Designing a minibinder against a large polyvalent protein associated domain

The target is a large polyvalent protein associated domain-containing protein from unclassified Desulfobacteraceae, possibly a single domain of it.

Target sequence: MRIDLKEQELTDNLFRVVKEKYPEIEFVKITRSPDDPSHIWINVAVPEDEDRQIELNQFAAEKEHDILLDYGYWISVIPYSVLSAPAKMISENEYAGSHRIF

Starting binder sequence: KKKSKIEILRKLLERIKESRGNPKALEMSIFNLEKFLEVHPSEEDDEEIVAILEEFLRNLPDDEVTIKIFFQKLIARRRKRQ

All structures and binding changes here come from a computer model that assesses predicted interfaces, and none has been measured.

1. The first round tests E34R in the binder's second helix, where E34 has no steady contact with the target. Predicted affinity is essentially unchanged, so the starting design remains the incumbent. R34 reaches target E94, but this added contact appears to be worth little.

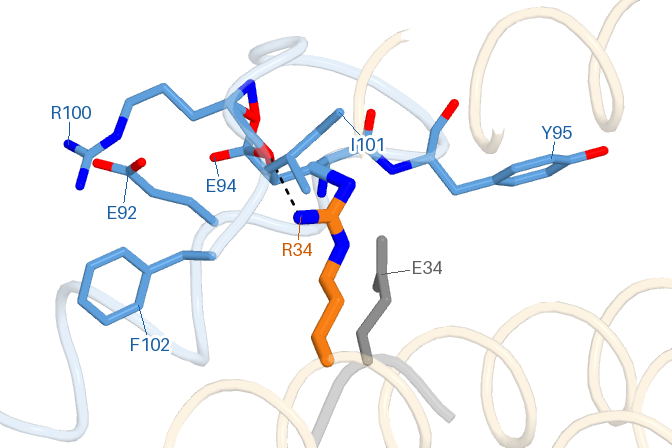
E34R near target E94 and Y95, with the old side chain gray, the new one orange and target residues blue, as in all the close-ups. The close-ups each come from a single predicted structure, whose polar contacts are dashed; the text follows the consensus of the predictions, so the two can differ.

2. Binder F31, also in helix 2, rests against target H39, W74 and I78, and the mutation is F31V. The variant is predicted to bind far more weakly and is dropped. V31 keeps only W74, and the binder shifts its pose. Valine is probably too short to fill a largely aromatic and hydrophobic site that suits a phenyl ring.

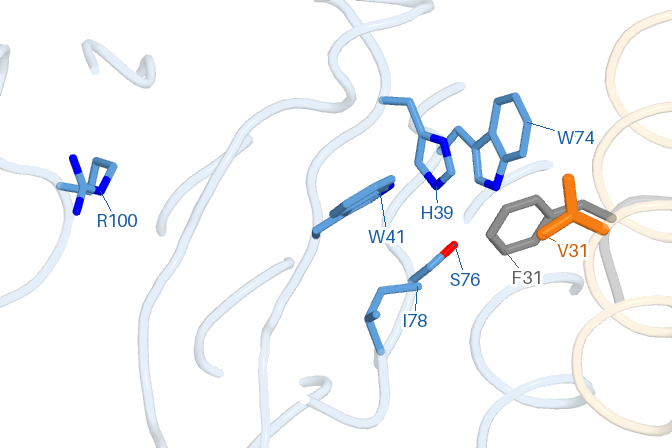
F31V with target H39, W41, W74 and I78.

3. P41R changes a loop residue just past helix 2, where the proline only grazes target E50. The mutation is expected to enhance affinity, and this design becomes the incumbent. The backbone of R41 now hydrogen bonds to E50, and neighboring binder S42 bonds to it through both backbone and side chain. Proline has no amide hydrogen to donate, so the gain may owe more to removing proline than to adding a charge.

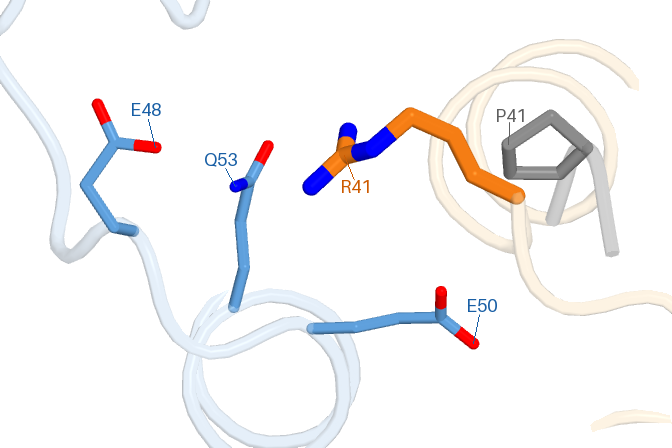
P41R with target E48, E50 and Q53.

4. F36Q replaces a helix 2 ring that leans on target I54. By the model, the variant is about as likely to bind as the incumbent, which stays. Q36 still touches I54 and hydrogen bonds to its backbone and to target N57, while binder K5 loses some contact with target D51. The polar bonds may roughly repay the loss of the ring.

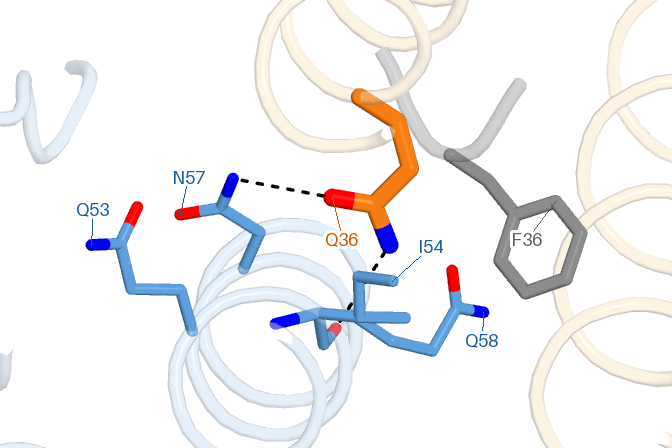
F36Q with target I54, N57 and Q58.

5. L12A and R15Y come together in helix 1. Binder L12 brushes target Q58, while R15 forms a salt bridge with target E62 and both touches and hydrogen bonds to H65. The pair is expected to be a weaker binder and is set aside. A12 has no steady contact, and Y15 lies against E62 and H65 without the polar bonds. Binder K11 takes up a bridge to E62, apparently without making up the loss, though neither mutation can be blamed alone.

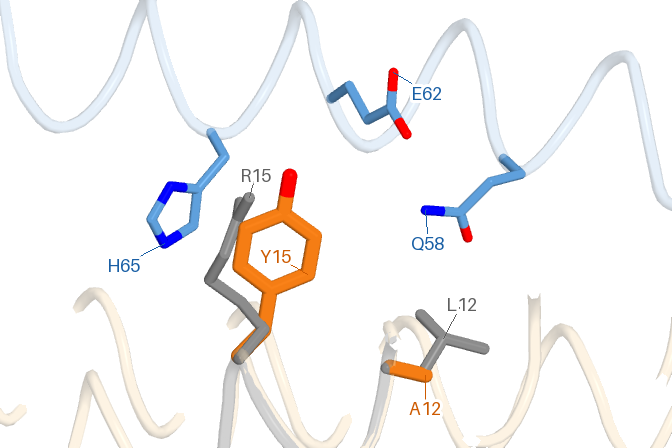
R15Y and L12A with target Q58, E62 and H65, the old binder overlaid on the new pose.

6. K24H and M28Y both alter helix 2. Binder K24 pairs with target D36 and lies along L68 and W74, and M28 nestles among target E64, H65, L68 and W74. The variant is much less likely to bind, by the model, and is discarded. It has no reliable pose from which to read contacts. Histidine may lack the reach and charge to pair with D36, and a rigid tyrosine may not fit where methionine does, but the effects cannot be separated.

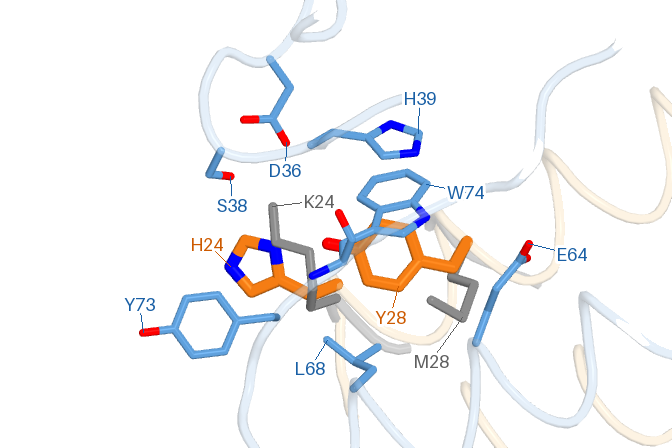
M28Y and K24H, overlaid on the earlier design's pose, with target D36, E64, L68 and W74.

7. N32Y enlarges a helix 2 residue that only skims target A61 and E64. This is expected to reduce affinity sharply, so N32 stays. Y32 contacts both residues and hydrogen bonds to E64, but binder I8 loses target I54 and binder S42 loses a bond to target E50. The bulky ring may wedge the binder away from its other contacts.

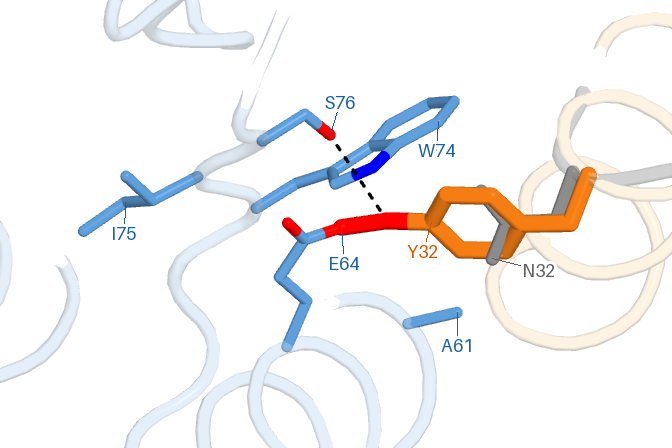
N32Y with target A61, E64 and W74.

8. Binder I8, in helix 1, sits against target I54 and Q58, and this round tests I8M. The model predicts weaker binding, and the incumbent stands. M8 touches target E55 and Q58 but leaves I54, and binder K5 loses some contact with target D51. The branched isoleucine probably fits against I54 better than a flexible chain does.

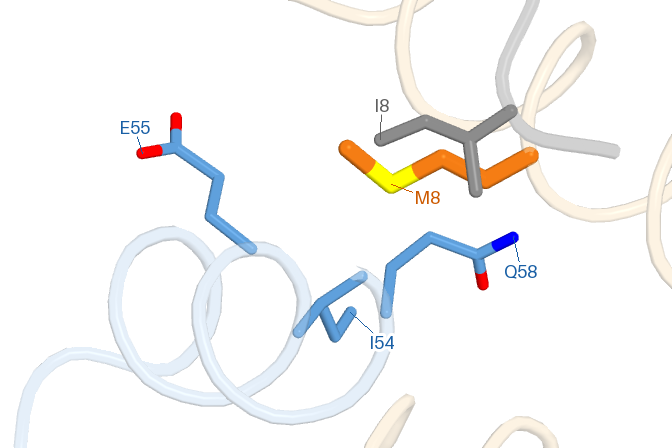
I8M with target I54, E55 and Q58.

9. I8H is combined with V39T. Binder I8 contacts target I54 and Q58, and V39, at the end of helix 2, contacts Q53 and I54. The result is expected to be a much weaker binder and is not kept. H8 holds both partners and adds a hydrogen bond to Q58, but T39 has no steady contact, and the salt bridge from binder K5 to target D51 disappears. Making both hydrophobic neighbors of I54 more polar is a plausible cause.

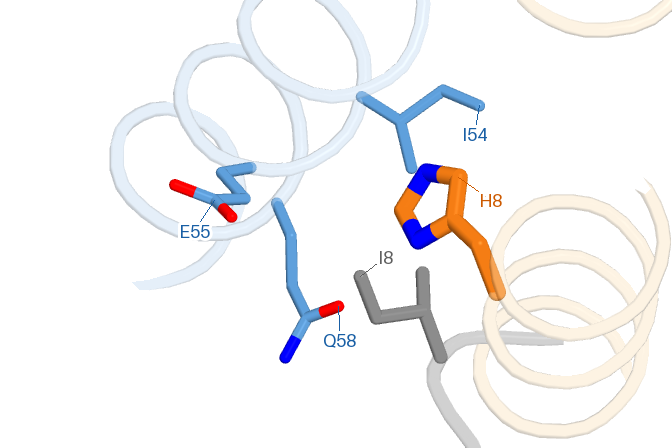
I8H with target I54, E55 and Q58.

10. K11W and K35I span the first two helices. Binder K11 has only slight contact with target Q58 and E62, while K35 lies against target N57 and hydrogen bonds to the backbone of V77. Together they are expected to reduce affinity, and both are dropped. W11 spreads over target Q58, A61 and E62, and I35 touches N57, P79 and F102 without the hydrogen bond. The contacts do not clearly explain the decline or show which mutation causes it.

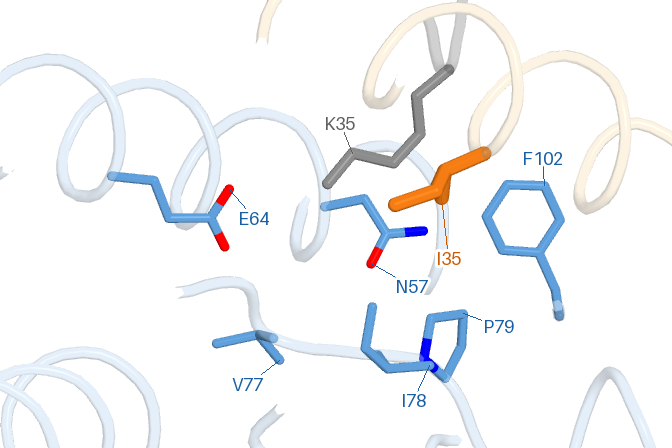
K35I with target N57, V77, P79 and F102.

11. I8Q puts an amide in place of the binder isoleucine that meets target I54 and Q58. This variant is less likely to bind, by the model, so I8 remains. Q8 keeps only Q58. As with methionine, the lost contact with I54 suggests that a branched hydrophobic side chain suits this spot.

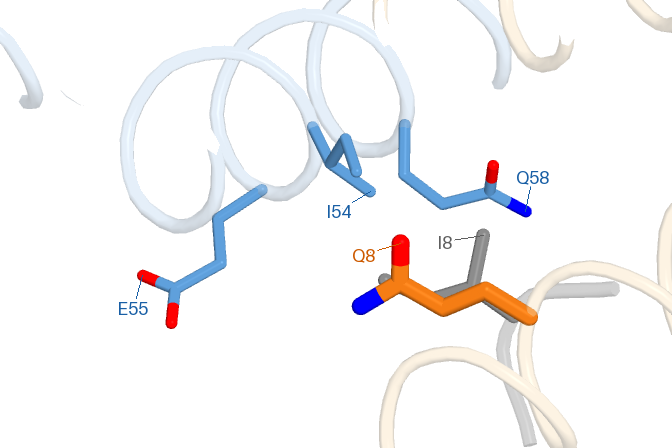
I8Q with target I54, E55 and Q58.

12. V39I adds one carbon to the binder residue touching target Q53 and I54. Expected affinity hardly moves, and the incumbent is retained. I39 also reaches target N57, to which binder K35 gains a hydrogen bond. The site seems to have room for a larger aliphatic group, though this one brings no clear benefit.

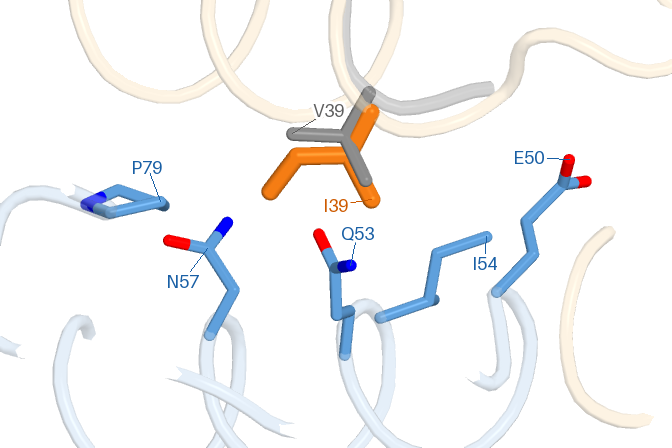
V39I with target Q53, I54 and N57, the old binder overlaid on the new pose.

13. R15E reverses the charge of the binder residue that bridges to target E62 and hydrogen bonds to H65. Binding is predicted to be far weaker, and the mutation is rejected. The model cannot place this variant with confidence. A glutamate facing E62 would replace attraction with repulsion, which is the likely reason.

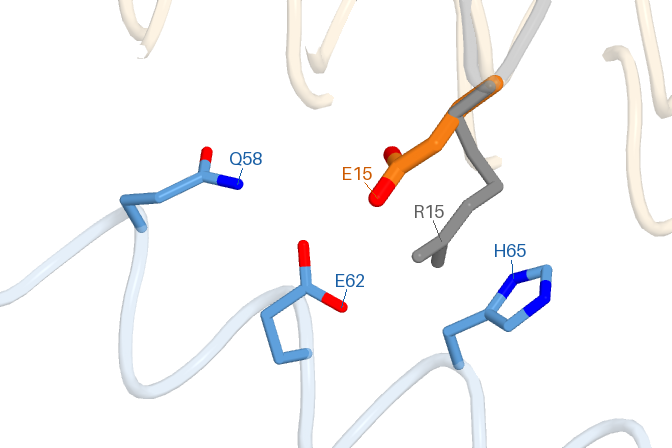
R15E, overlaid on the earlier design's pose, with target Q58, E62 and H65.

14. K35L and V39L lie one turn apart in helix 2. Binder K35 contacts target N57 and bonds to the V77 backbone, while V39 contacts Q53 and I54. The double mutant is predicted to bind more tightly and becomes the incumbent, with R41 carried along. Both leucines touch target N57 and P79, and L39 keeps Q53 and I54. Binder F31 also gains target W41, and R41 hydrogen bonds to Q53. A continuous hydrophobic patch over P79 may outweigh the lost backbone bond, although the credit belongs to the pair.

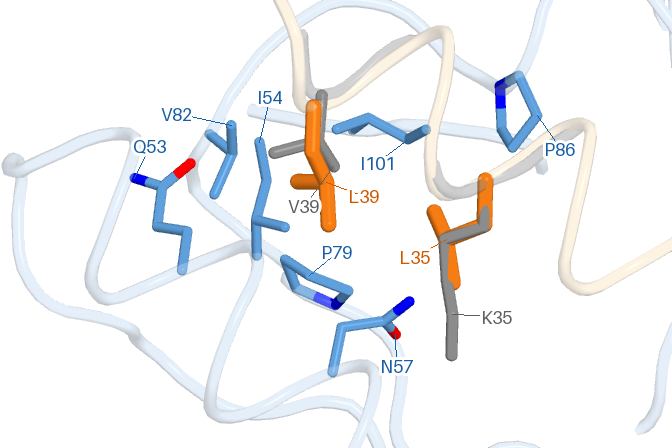
V39L and K35L with target Q53, I54, N57 and P79, the old binder overlaid on the new pose.

15. E38V in helix 2 is paired with T66R in helix 4, and neither original residue has a steady target contact. The variant is expected to bind about as well as the incumbent, which is kept. The new side chains do not engage the target either, which probably explains the indifference.

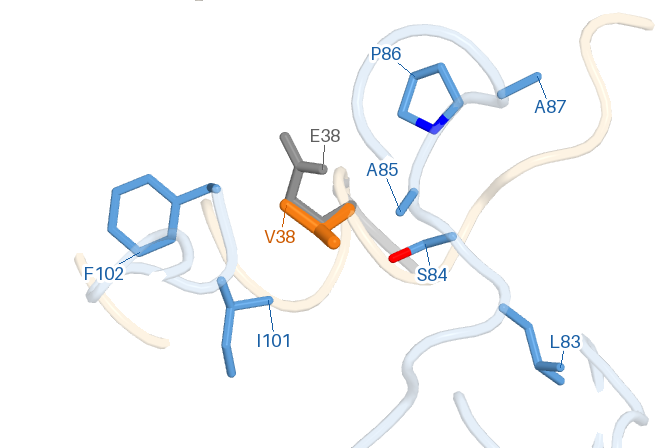
E38V near target L83, A85 and P86.

16. F31V is now tried with L39M. In the incumbent, F31 touches target H39, W41, W74 and I78, and L39 touches Q53, I54, N57 and P79. The model expects a weaker binder, so neither is adopted. V31 again keeps only W74, M39 misses P79, and binder L35 loses N57 and P79. Round 2 makes F31V the likelier cause, leaving the effect of methionine uncertain.

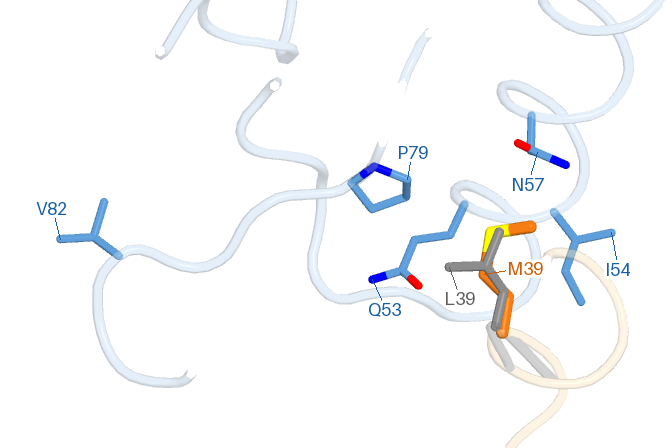
L39M with target Q53, I54, N57 and P79.

17. K1G accompanies E38V. Binder K1, at the chain's start, touches target D51, while E38 has no steady partner. Predicted binding is much the same, and the incumbent continues. G1 hydrogen bonds to D51 through its backbone, and binder V38 and L35 meet target L83. These peripheral changes seem to be minor or to cancel.

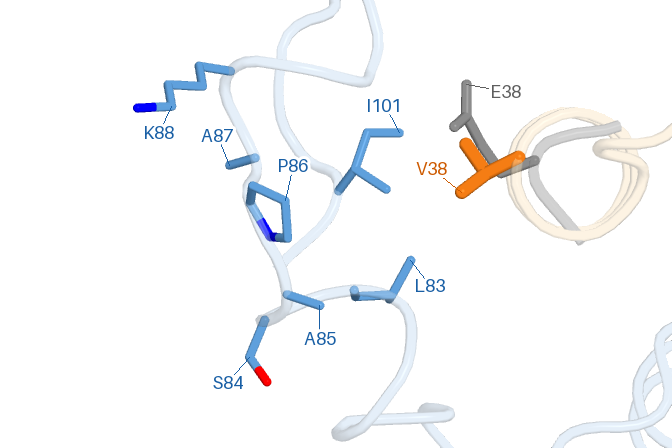
E38V with target L83, A85 and K88.

18. E34R and E38V together replace two helix 2 glutamates that lack steady target contacts. They are expected to leave affinity about where it is and are not carried forward. R34 forms a salt bridge with target E94, bonds to the M89 backbone and touches M89 and N93. V38 meets target A85 and K88, while binder L39 loses Q53. This stretch near the target's C-terminus offers different partners from round to round, so it may be too mobile to provide a firm hold.

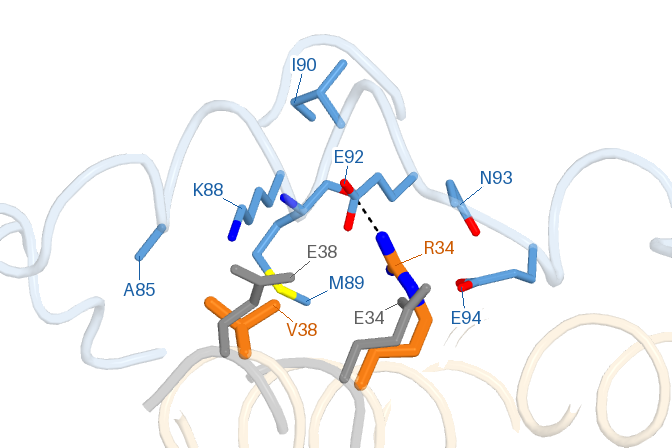
E34R and E38V with target A85, K88, M89, N93 and E94.

19. R15N is combined with L39W. In the incumbent, R15 touches and hydrogen bonds to target H65, and L39 contacts Q53, I54, N57 and P79. The variant is less likely to bind, by the model, and is left behind. N15 has no steady contact, W39 keeps only Q53 and P79, and binder R41 loses its bond to Q53. Asparagine may be too short and tryptophan too bulky, but their shares are unknown.

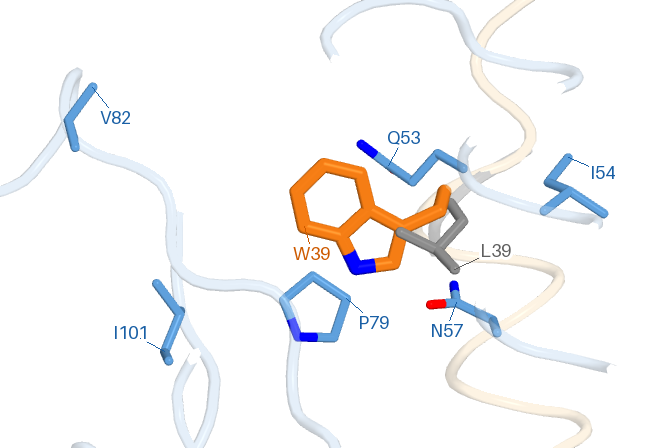
L39W with target Q53, I54, N57 and P79.

The best design overall is the incumbent from round 14, carrying K35L, V39L and P41R. It is predicted to bind far more tightly than the starting design, and its modelled interface is confident.

Final binder sequence: KKKSKIEILRKLLERIKESRGNPKALEMSIFNLELFLELHRSEEDDEEIVAILEEFLRNLPDDEVTIKIFFQKLIARRRKRQ

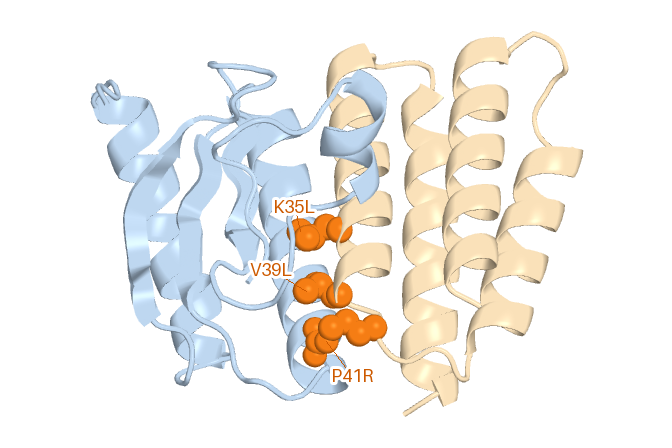
The final complex, with the target pale blue, the binder pale orange and the side chains that differ from the start as orange spheres.

For this target, the predictions favor a hydrophobic face on binder helix 2. An aromatic F31 fills the site formed by target H39, W41, W74 and I78, and the L35 and L39 pair covers N57 and P79. Binder K24 and M28 lie against target L68 and W74, with K24 bridging to D36, and are best retained, though they are only tested together. On helix 1, the model prefers isoleucine at position 8 against target I54, and a long, positive side chain at 15 near E62 and H65.

At the acidic end of the site, binder K5 pairs with target E50 and D51, and the predictions favor a loop at 41 and 42 that can donate backbone hydrogen bonds to E50. Position 36 tolerates glutamine, and added contacts from 34 and 38 bring no expected gain. The changes to avoid are shrinking F31, placing an acid at 15, putting a bulky ring at 32, making position 8 polar and restoring proline at 41.